The target was 4-hydroxy-tetrahydrodipicolinate synthase: MIEGSMVALVTPMTAAGDLDWEALRTVVEWHIEQGTHSIVAVGTTGESPTLSPAEHLEVIAKVVDQVNGRIPVIAGTGANATAEALELTQAAKERGADACLSVTPYYNKPTQEGLFQHFKYVADRVAIPQILYNVPGRTGVDLSNETVLRLAQVDNIVGLKDATGDVARGKALLAEVDKSFAVYSGDDLTAVELILAGGKGNISVTANVVPSAVSAMCVAALQGDNERALQINDKLMPLNRALFVESNPIPVKWAMARIGKTAGGIRLPLTPLAEQFHEPMEAALTLAGALD

The starting design was an 86-residue minibinder: DDDDDDDDDDEERREKRRERIAEYVDKVVARFKKKIDDDDDADDEDLEKFLEGFLLIMDEEELEILAERFEENGLNPDFIRRYIAR

Computed backbone of the complex, before any changes:
């Protein structure tokens, strides 16, 4: 079971918006040195919407190769067309991903039965662990706990990234799933509370800029050390808020450049973080220990 | 005795949170003062926009303490207090 701090990794880009392979290499090594437990390559935070299919798969392959089996690599493989999700899932498996993260179909708003059939169709045809990803604020559709429970019966559907920030619904799901089914937070603001309630990790944007702090928070929470987990989380809360003042990954890509890890390029229709937020971001990074 | 240790841990955690808030707020005040000192051309609207960037990432307790620290430093807290009230 994949557990702990699971970074939703940015895709490093040059100022011109080209993929920056050297920065990707150094950032992956930094995460391993800093105690990150797994890497999600090319999710929303990795700018999956603005990568071509070839670029998407190349980033997955580069992360897998660089990690070289030291920690799990989870590939972003969701799509709003089932055939596309299947093709991307198969391709990610072929490139050596250890698991896939599959967002609910967005824009086209499937019914709960449509969501069930979509995810089961892909899982039945590609033998790789699948993590479901529910994020109604981006997709316009909400994968219900009842549908998650149905999907949890499929052998290679192994977990859920819950990005709703609704800890009560996460606790309700945890009370009904088998212990082999992992519930992960997809919301840095509430992640510590979900993990203390039995969640298995945080698929984290904040981990991009403070990987050791998020790792330590997740470990403390998984061990039931409430005081230590909450103490670490407290120092992270301004940063957790700052990283969403504009749509993710706009703020975190700026923050990565500000701490000297990337050049900070980003692709249209996303634009660089507005100047108004630069000082607030720096203050939050300083409190979290990412800047002096 | 062990029960007493649990109560002490909770109080220690609350105290550390209060210290964290004070540290963060004091740094925001310092950044605002530096903005005033460094940008002779900033008007009230510019300063409010600068400050609003911080307010958007602060919780209610942090905002209340920030308003108090503004007053203690001779700065006008009215924009912060209107923000809290909205």
């Amino acid at each position: 079971m994949i557990e702990g701090s699971m970074v939703a990794l940015v895709t490093p880009m040059t100022a011109a918006g080209d993929l920056d392979w050297e920065a990707l290499r150094t950032v992956v090594e930094w995460h391993i040195e800093q105690g990150t437990h797994s890497i999600v390559a090319v999710g929303t935070t990795g700018e999956s919407p603005t990568l071509s299919p070839a670029e998407h798969l190349e980033v997955i392959a580069k992360v897998v190769d660089q990690v070289n089996g030291r920690i799990p690599v989870i590939a972003g493989t969701g799509a709003n067309a089932t055939a596309e999700a299947l093709e991307l899932t198969q391709a990610a498996k072929e490139r050596g991903a250890d698991a896939c993260l599959s967002v609910t179909p967005y824009y086209n708003k499937p019914t709960q039965e449509g969501l069930f059939q979509h995810f089961k169709y892909v899982a039945d045809r590609v033998a790789i662990p699948q993590i479901l990803y529910n994020v109604p604020g981006r997709t316009g559709v909400d994968l219900s706990n009842e549908t998650v429970l149905r999907l949890a019966q499929v052998d290679n559907i192994v977990g859920l990234k819950d990005a709703t920030g609704d800890v009560a619904r996460g606790k309700a799901l945890l009370a009904e799933v088998d212990k082999s089914f992992a519930v992960y937070s997809g919301d840095d603001l509430t992640a510590v509370e979900l993990i203390l309630a039995g969640g298995k990790g945080n698929i984290s944007v904040t981990a991009n800029v403070v990987p050791s702090a998020v790792s330590a928070m997740c470990v403390a929470a998984l061990q039931g050390d409430n005081e230590r987990a909450l103490q670490i989380n407290d120092k992270l809360m301004p940063l957790n808020r700052a990283l969403f003042v504009e749509s993710n990954p706009i703020p975190v890509k700026w923050a990565m450049a500000r701490i000297g890890k990337t050049a900070g390029g980003i692709r249209l229709p996303l634009t660089p973080l507005a100047e108004q937020f630069h000082e607030p971001m720096e203050a939050a990074l300083t409190l979290a220990g990412a800047l002096d | 005795d062990d029960d007493d240790d649990d109560d002490d841990d909770d109080e220690e955690r609350r105290e550390k949170r209060r210290e964290r808030i004070a540290e963060y707020v004091d740094k925001v005040v310092a950044r605002f003062k530096k903005k005033i000192d460094d940008d002779d051309d900033a008007d009230d609207e510019d300063l409010e926009k600068f400050l609003e960037g911080f307010l958007l990432i602060m919780d209610e307790e942090e905002l209340e303490i920030l308003a108090e620290r503004f007053e203690e430093n001779g700065l006008n807290p009215d924009f912060i207090r209107r923000y809290i009230a909205r």

The site was a mostly helical surface formed by two stretches of the target, Glu227 to Val245 and Gln276 to Leu287. It combined nonpolar residues, including Pro238, Ala242, Pro280, Ala283 and Leu287, with the charged side chains of Asp234, Lys235, Arg241, Glu279 and Glu282. The binder met it with helices 1 and 2, the following loop and the start of helix 3. Throughout, residues numbered above 200 belong to the target, and all others to the binder.

All structures and binding outcomes described here were computed rather than measured. Each candidate was built from the running best, initially the starting design, and compared with it.

## Candidate 1

Arg20→Lys in helix 1 was paired with Phe54→Met in helix 2. Arg20 had rested against target Asp234 and Lys235, and Phe54 against Glu279 and Pro280. The pair seemed to diminish predicted affinity sharply and was dropped. The binder could no longer be placed reliably, so its new contacts were unknown. Keeping the charge at one position and the nonpolar character at the other was apparently not enough.

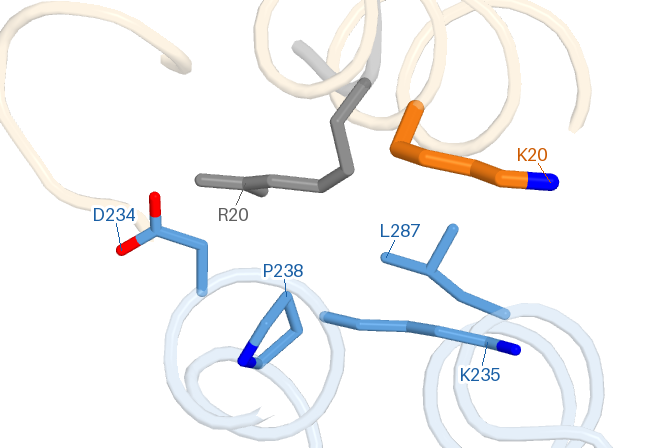
Arg20→Lys near target Asp234 and Lys235, with the old side chain in gray, the new one in orange and target residues in blue. Only one of the repeated predictions is pictured each time, with dashes for its possible hydrogen bonds; the description keeps to bonds found in a majority of the models.

## Candidate 2

Glu23→Asp shortened a helix 1 side chain that lay against target Leu287, and Met58→Phe enlarged a loop residue that grazed Arg241. Owing to these changes, the modelled complex weakened greatly, and neither was kept. Asp23 had no stable contact, while Phe58 still only grazed Arg241. Aspartate may have been too short to reach Leu287, with the new ring offering nothing in return.

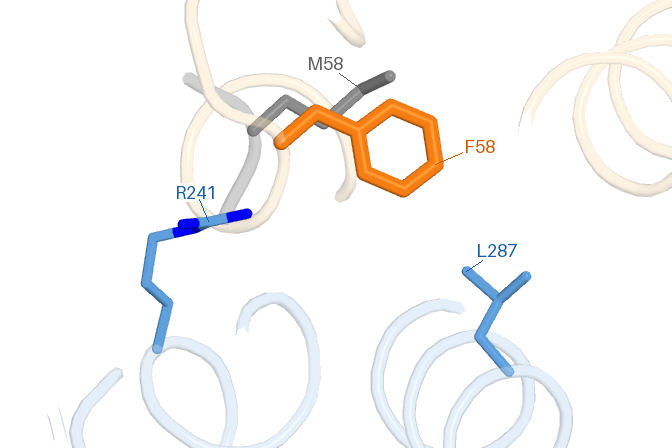
Met58→Phe, shown with target Arg241 and Leu287.

## Candidate 3

This candidate combined Phe54→Ile, Asp59→Asn and Glu62→Asp. Phe54 had covered target Glu279 and Pro280, while Asp59 in the loop and Glu62 in helix 3 both formed salt bridges with Arg241. In this variant, predicted recognition of the target was far poorer, and the starting design was retained. No dependable binding arrangement emerged. Neutralizing one partner of Arg241 and shortening the other could have contributed, as could removing the aromatic ring.

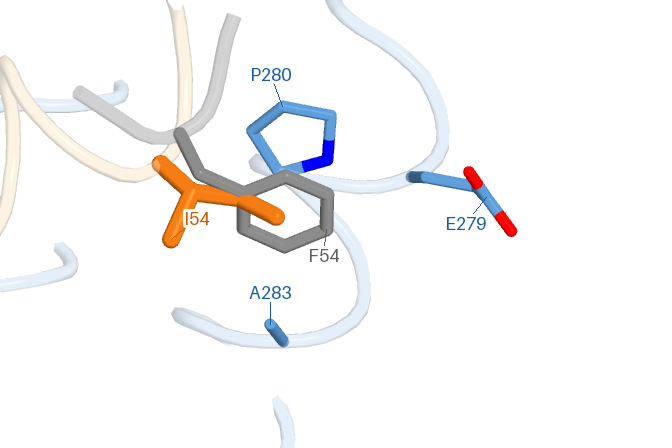
Phe54→Ile beside target Glu279, Pro280 and Ala283.

## Candidate 4

The changes were Glu12→Pro and Arg31→Lys in helix 1, together with Glu62→Tyr. Glu12 had sat near the like charge of target Glu227, Arg31 had formed salt bridges with Glu279 and Glu282, and Glu62 had paired with Arg241. The set appeared to lower computed affinity severely and was discarded. The binder's position became uncertain. Proline tends to disrupt helices and tyrosine lacks the charge to pair with arginine, so either may have outweighed any relief of repulsion.

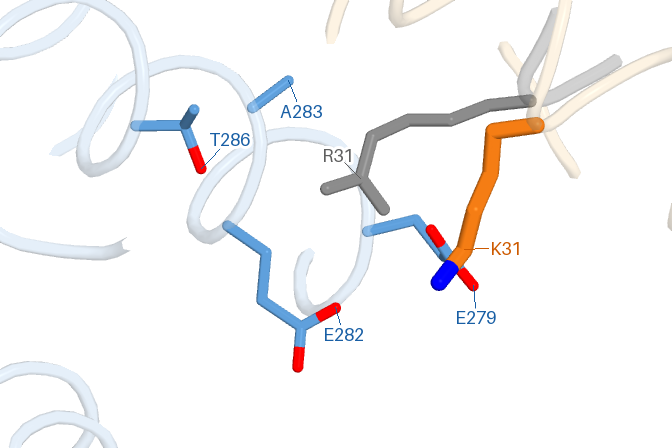
Arg31→Lys near target Glu279 and Glu282, with the variant laid onto the earlier design's pose.

## Candidate 5

Asp9→Glu, Arg13→Glu and Glu23→Pro all fell in helix 1. Asp9 had touched target Glu227, Arg13 both Glu227 and Leu230, and Glu23 had reached Leu287. With these changes, the complex was predicted to weaken markedly, and they were set aside. Neither new glutamate held a contact, Pro23 only brushed Leu287, and binder Arg20 lost touch with Lys235. Added negative charge near Glu227 and a proline within the helix were both plausible causes.

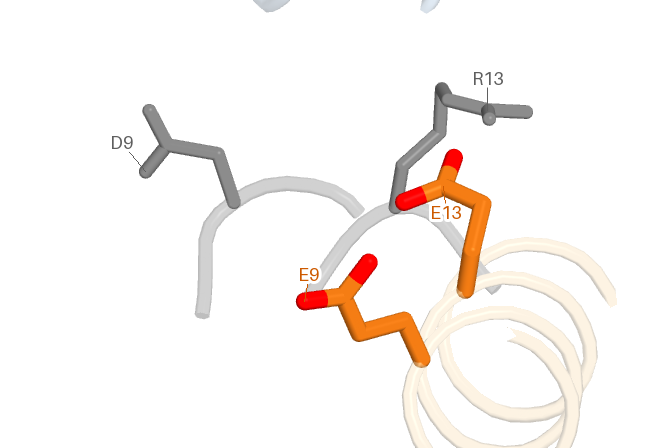
Arg13→Glu and Asp9→Glu, with the old binder laid onto the new pose and no target residue close enough to be drawn.

## Candidate 6

Asp9→Ile and Arg31→Glu were joined by Lys49→Leu in helix 2. Asp9 had adjoined target Glu227, Arg31 had bridged Glu279 and Glu282, and Lys49 had leaned on Gln276. In this variant, modelled recognition was much poorer, so the running best stood. Ile9 and Glu31 made no lasting contact, and Leu49 scarcely reached Gln276. Binder Glu23 gained a salt bridge to Lys235, while Arg17 lost its bridge to Asp234. Reversing the charge beside two target glutamates was the likeliest liability, although it was not tested alone.

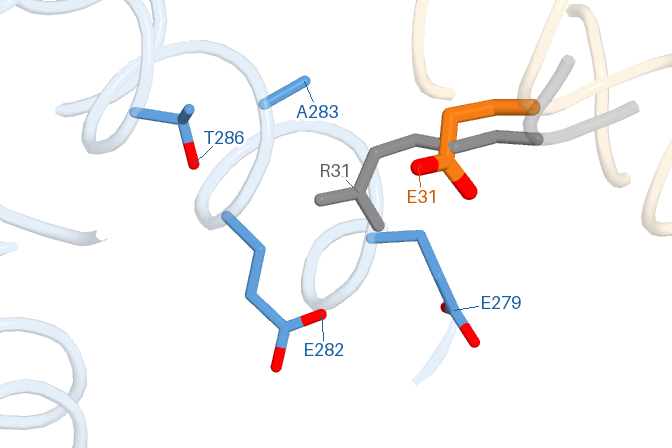
Arg31→Glu, shown with target Glu279, Glu282, Ala283 and Thr286.

## Candidate 7

Glu23→Thr, Phe54→Tyr and Leu56→Met were made together. Glu23 had contacted target Leu287, Phe54 had covered Glu279 and Pro280, and Leu56 in helix 2 had met Phe277. The combination seemed to reduce predicted affinity steeply and was not adopted. The modelled placement was too uncertain to show new contacts or to single out a cause.

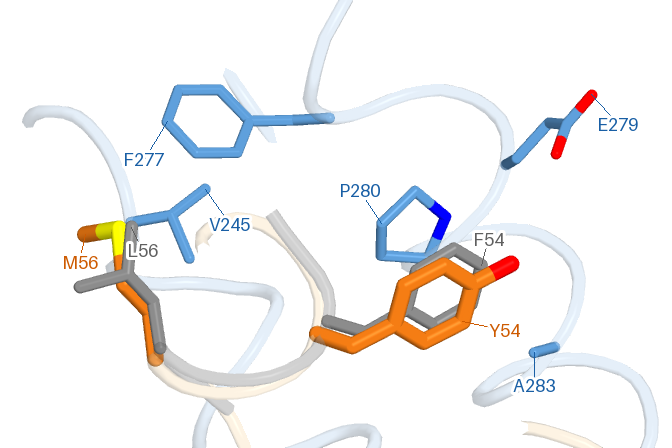
Phe54→Tyr and Leu56→Met near target Val245, Phe277, Glu279 and Pro280.

## Candidate 8

Phe50→Met and Glu52→Met altered helix 2, where Phe50 had lain against target Glu279 and Glu52 had skimmed Gln276. Owing to this pair, the computed complex weakened, and the starting design remained the running best. Met50 kept the Glu279 contact, but Met52 found no steady partner. Binder Phe54 gained contact with Ala283, whereas Arg17 lost its salt bridge to Asp234 and Ile57 its packing against Arg241. These scattered effects suggested a less favorable seating of the binder.

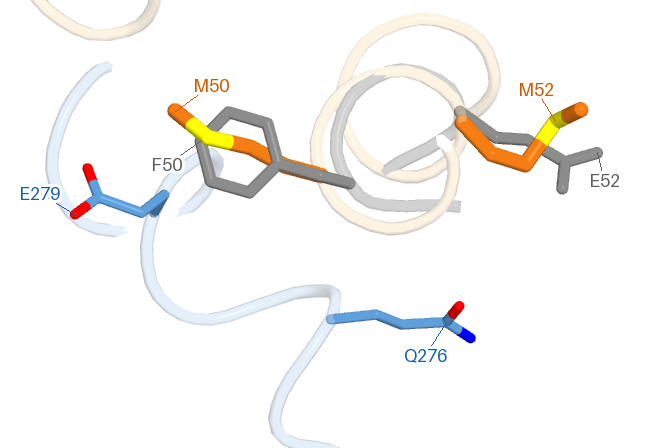
Phe50→Met and Glu52→Met, shown with target Gln276 and Glu279.

## Candidate 9

Phe50→Met was next paired with Leu56→Phe, at positions that had touched target Glu279 and Phe277, respectively. In this variant, recognition was predicted to be far poorer, and both changes were dropped. Phe56 reached Val245 as well as Phe277, but Met50 had no stable contact. Binder Lys35 gained a salt bridge to Glu279, while Arg31 no longer packed against Glu282 or Ala283. The bulkier ring may have gained its local contact by displacing other parts of the interface.

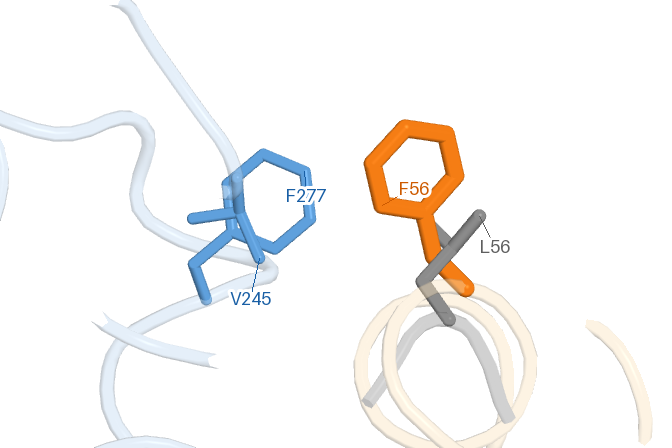
Leu56→Phe beside target Val245 and Phe277.

## Candidate 10

This candidate carried Glu23→Ile, Phe50→Met and Glu62→Lys. The original residues had engaged target Leu287, Glu279 and Arg241, respectively, the last through a salt bridge. The changes appeared to diminish expected affinity greatly and were not kept. No reliable complex was obtained. Lysine at position 62 would replace attraction to Arg241 with repulsion, a possible explanation that could not be separated from the other changes.

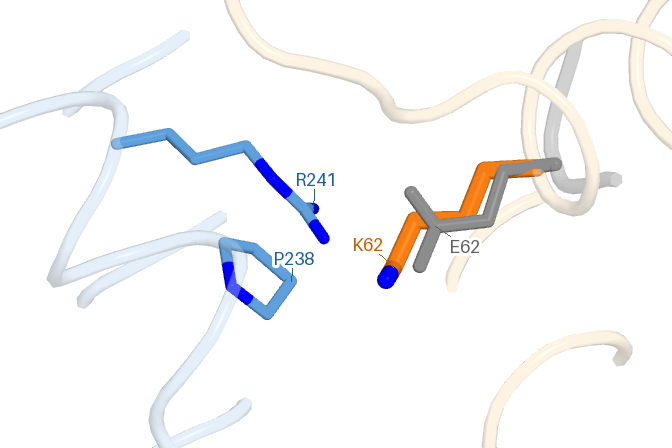
Glu62→Lys near target Pro238 and Arg241, with the variant laid onto the earlier design's pose.

## Candidate 11

Phe50→Arg and Gly53→Ile lay one turn apart in helix 2. Phe50 had contacted target Glu279, and Gly53 had made only glancing contact with Gln276, Phe277 and Pro280. As a result of the pair, the modelled complex weakened severely, leaving the running best unchanged. The binding geometry was unresolved. A branched isoleucine may have crowded the target where glycine had left room, and any attraction between Arg50 and Glu279 evidently did not compensate.

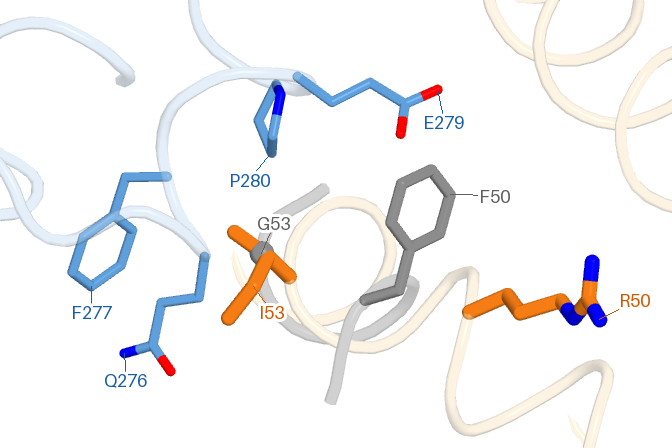
Gly53→Ile and Phe50→Arg, shown with target Gln276, Phe277, Glu279 and Pro280.

## Candidate 12

Asp9→Asn removed a negative charge beside target Glu227, and Lys49→Leu replaced a side chain resting on Gln276. In this variant, computed recognition was poorer, and it was set aside. Asn9 held no contact, Leu49 only brushed Gln276, and binder Arg17 stopped packing against Asp234. The lost packing probably cost more than was gained by easing the repulsion.

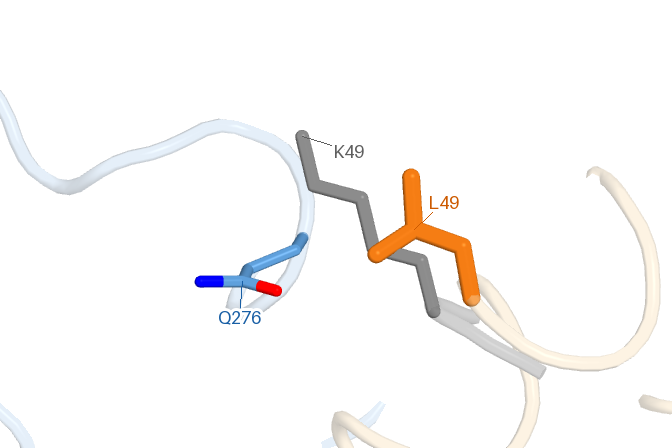
Lys49→Leu beside target Gln276.

## Candidate 13

Asp5→Tyr and Lys27→Ile in helix 1 accompanied Ile57→Leu in helix 2. Neither Asp5 nor Lys27 had a stable target contact. Ile57 had touched target Arg241, Ala242 and Pro280, with a backbone hydrogen bond to Arg241. The three changes seemed to enhance predicted affinity, and this candidate became the running best.

Ile27 settled against Ala283, Thr286 and Leu287. Leu57 kept the hydrogen bond and now lay against Ala242 and Val245, while Tyr5 remained without a partner. Binder Glu23 also gained a salt bridge to Lys235. Covering a largely nonpolar patch with isoleucine was a plausible source of the gain, although no change was isolated.

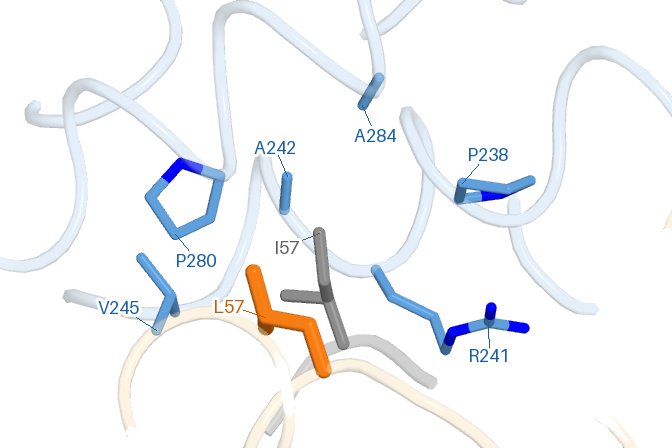
Ile57→Leu among target Arg241, Ala242, Val245 and Pro280.

## Candidate 14

Arg20→Thr and Gly53→Asn were added to candidate 13. There, Arg20 had contacted target Gln231, Asp234 and Lys235, forming a salt bridge with Asp234, and Gly53 had skimmed Gln276, Phe277 and Pro280. Owing to these changes, the predicted complex strengthened, and both were carried forward in a new running best.

Thr20 still touched Asp234 and Lys235, and binder Arg13 took over the salt bridge to Asp234. Asn53 rested on Gln276 and hydrogen bonded to its backbone. The pair may therefore have added a polar contact on helix 2 without leaving Asp234 unpaired.

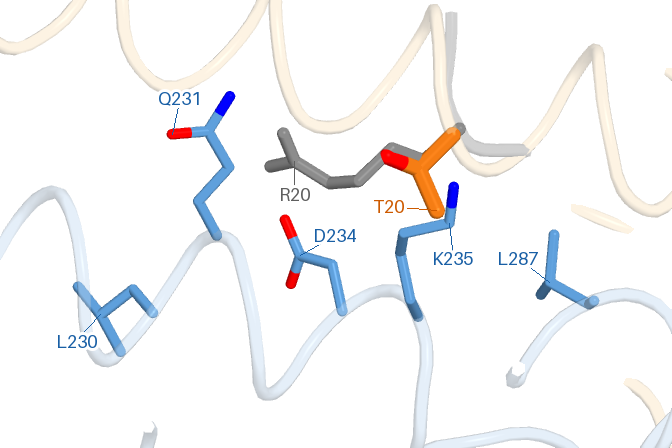
Arg20→Thr near target Gln231, Asp234 and Lys235.

## Candidate 15

The changes were Glu15→Arg in helix 1, Asn53→Pro in helix 2 and Arg86→Gln at the C terminus. Of the old residues, only Asn53 had a steady target partner, Gln276. In this variant, predicted recognition was essentially intact, and candidate 14 remained the running best. Pro53 lay against Gln276 and Phe277 without the hydrogen bond, and the other two positions stayed unengaged. Binder Asp59 lost its salt bridge to Arg241. Nonpolar contact from the proline ring may have offset the polar losses.

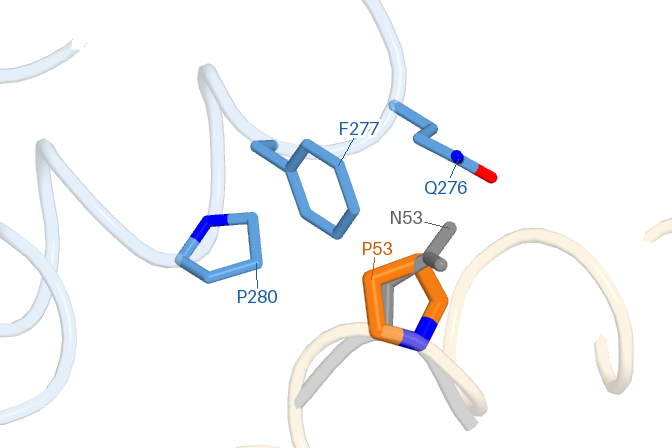
Asn53→Pro beside target Gln276, Phe277 and Pro280.

## Candidate 16

This candidate combined Arg13→Thr, Arg31→Val and Met58→Leu. Arg13 had touched target Leu230 and paired with Asp234, Arg31 had bridged Glu279 and Glu282, and Met58 had grazed Arg241. The set seemed to diminish modelled affinity and was not adopted. Thr13 scarcely reached Glu227, Val31 touched only Glu279, and Leu58 stayed marginal. The bridge from binder Asp59 to Arg241 also disappeared. The loss of salt bridges, which short neutral side chains cannot supply, was the likely reason.

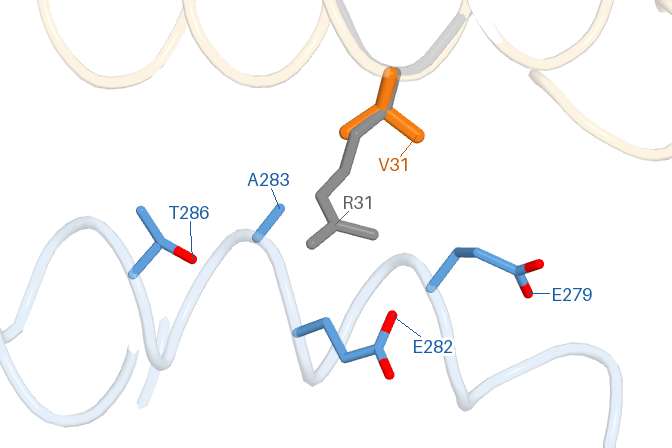
Arg31→Val, shown with target Glu279, Glu282 and Ala283.

## Candidate 17

Phe54→Gln replaced the ring lying over target Glu279 and Pro280, and Glu62→Trp replaced an acidic partner of Arg241. Owing to the pair, the complex was predicted to weaken, and neither change was kept. Gln54 retained only Pro280, while Trp62 reached Pro238 and Leu287. Binder Leu57 exchanged Val245 for Pro280, Asn53 lost its hydrogen bond, and Arg17 lost its packing against Asp234. The new nonpolar contacts apparently did not make up for the missing salt bridge and phenyl ring.

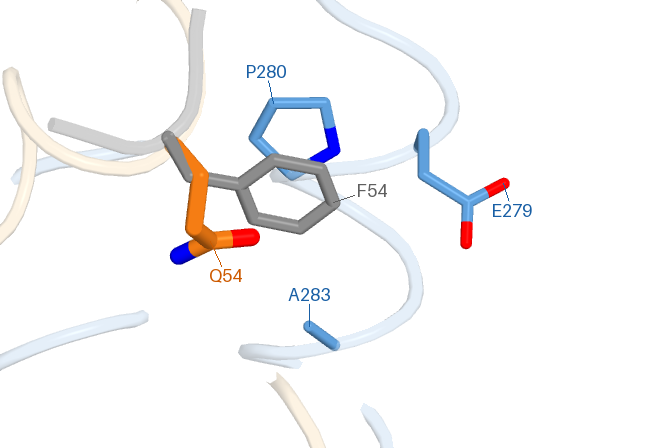
Phe54→Gln near target Glu279, Pro280 and Ala283.

## The final design

Candidate 14 was the overall best: DDDDYDDDDDEERREKRRETIAEYVDIVVARFKKKIDDDDDADDEDLEKFLENFLLLMDEEELEILAERFEENGLNPDFIRRYIAR

It carried Asp5→Tyr, Arg20→Thr, Lys27→Ile, Gly53→Asn and Ile57→Leu. Its predicted binding was far better than that of the starting design, and its interface was modelled with confidence.

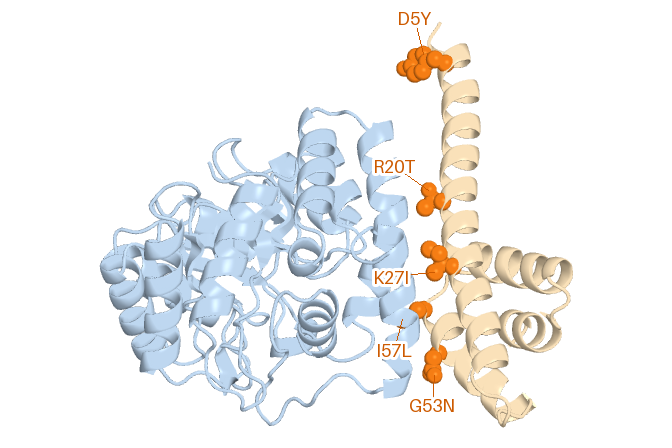
The whole final complex, with the target in pale blue, the binder in pale orange and side chains that differ from the start as orange spheres.

## What the predictions favored

The predictions favored a nonpolar center flanked by matched charges. On helix 1, Tyr24 and Ile27 covered the target patch around Ala283 and Leu287, although Tyr24 was never varied. On helix 2, Phe50 and Phe54 supplied rings over the Glu279 and Pro280 surface, and Leu57 met Ala242 and Val245. Around these, the favored binder offered arginine at position 31 to Glu279 and Glu282, arginine at 13 to Asp234, glutamate at 23 to Lys235, and acidic residues at 59 and 62 to Arg241. A small threonine sufficed at position 20, and position 53 accommodated asparagine or proline against Gln276.

Because changes always came in groups, the cautions apply to combinations. Every candidate that replaced Phe50, Phe54, Arg13, Arg31, Glu23 or Glu62 was predicted to bind less well, even when the replacement was chemically similar. The predictions thus favored keeping these side chains, avoiding charge reversals opposite the target's charged residues, and adding nonpolar contact without giving up the surrounding charge pairs.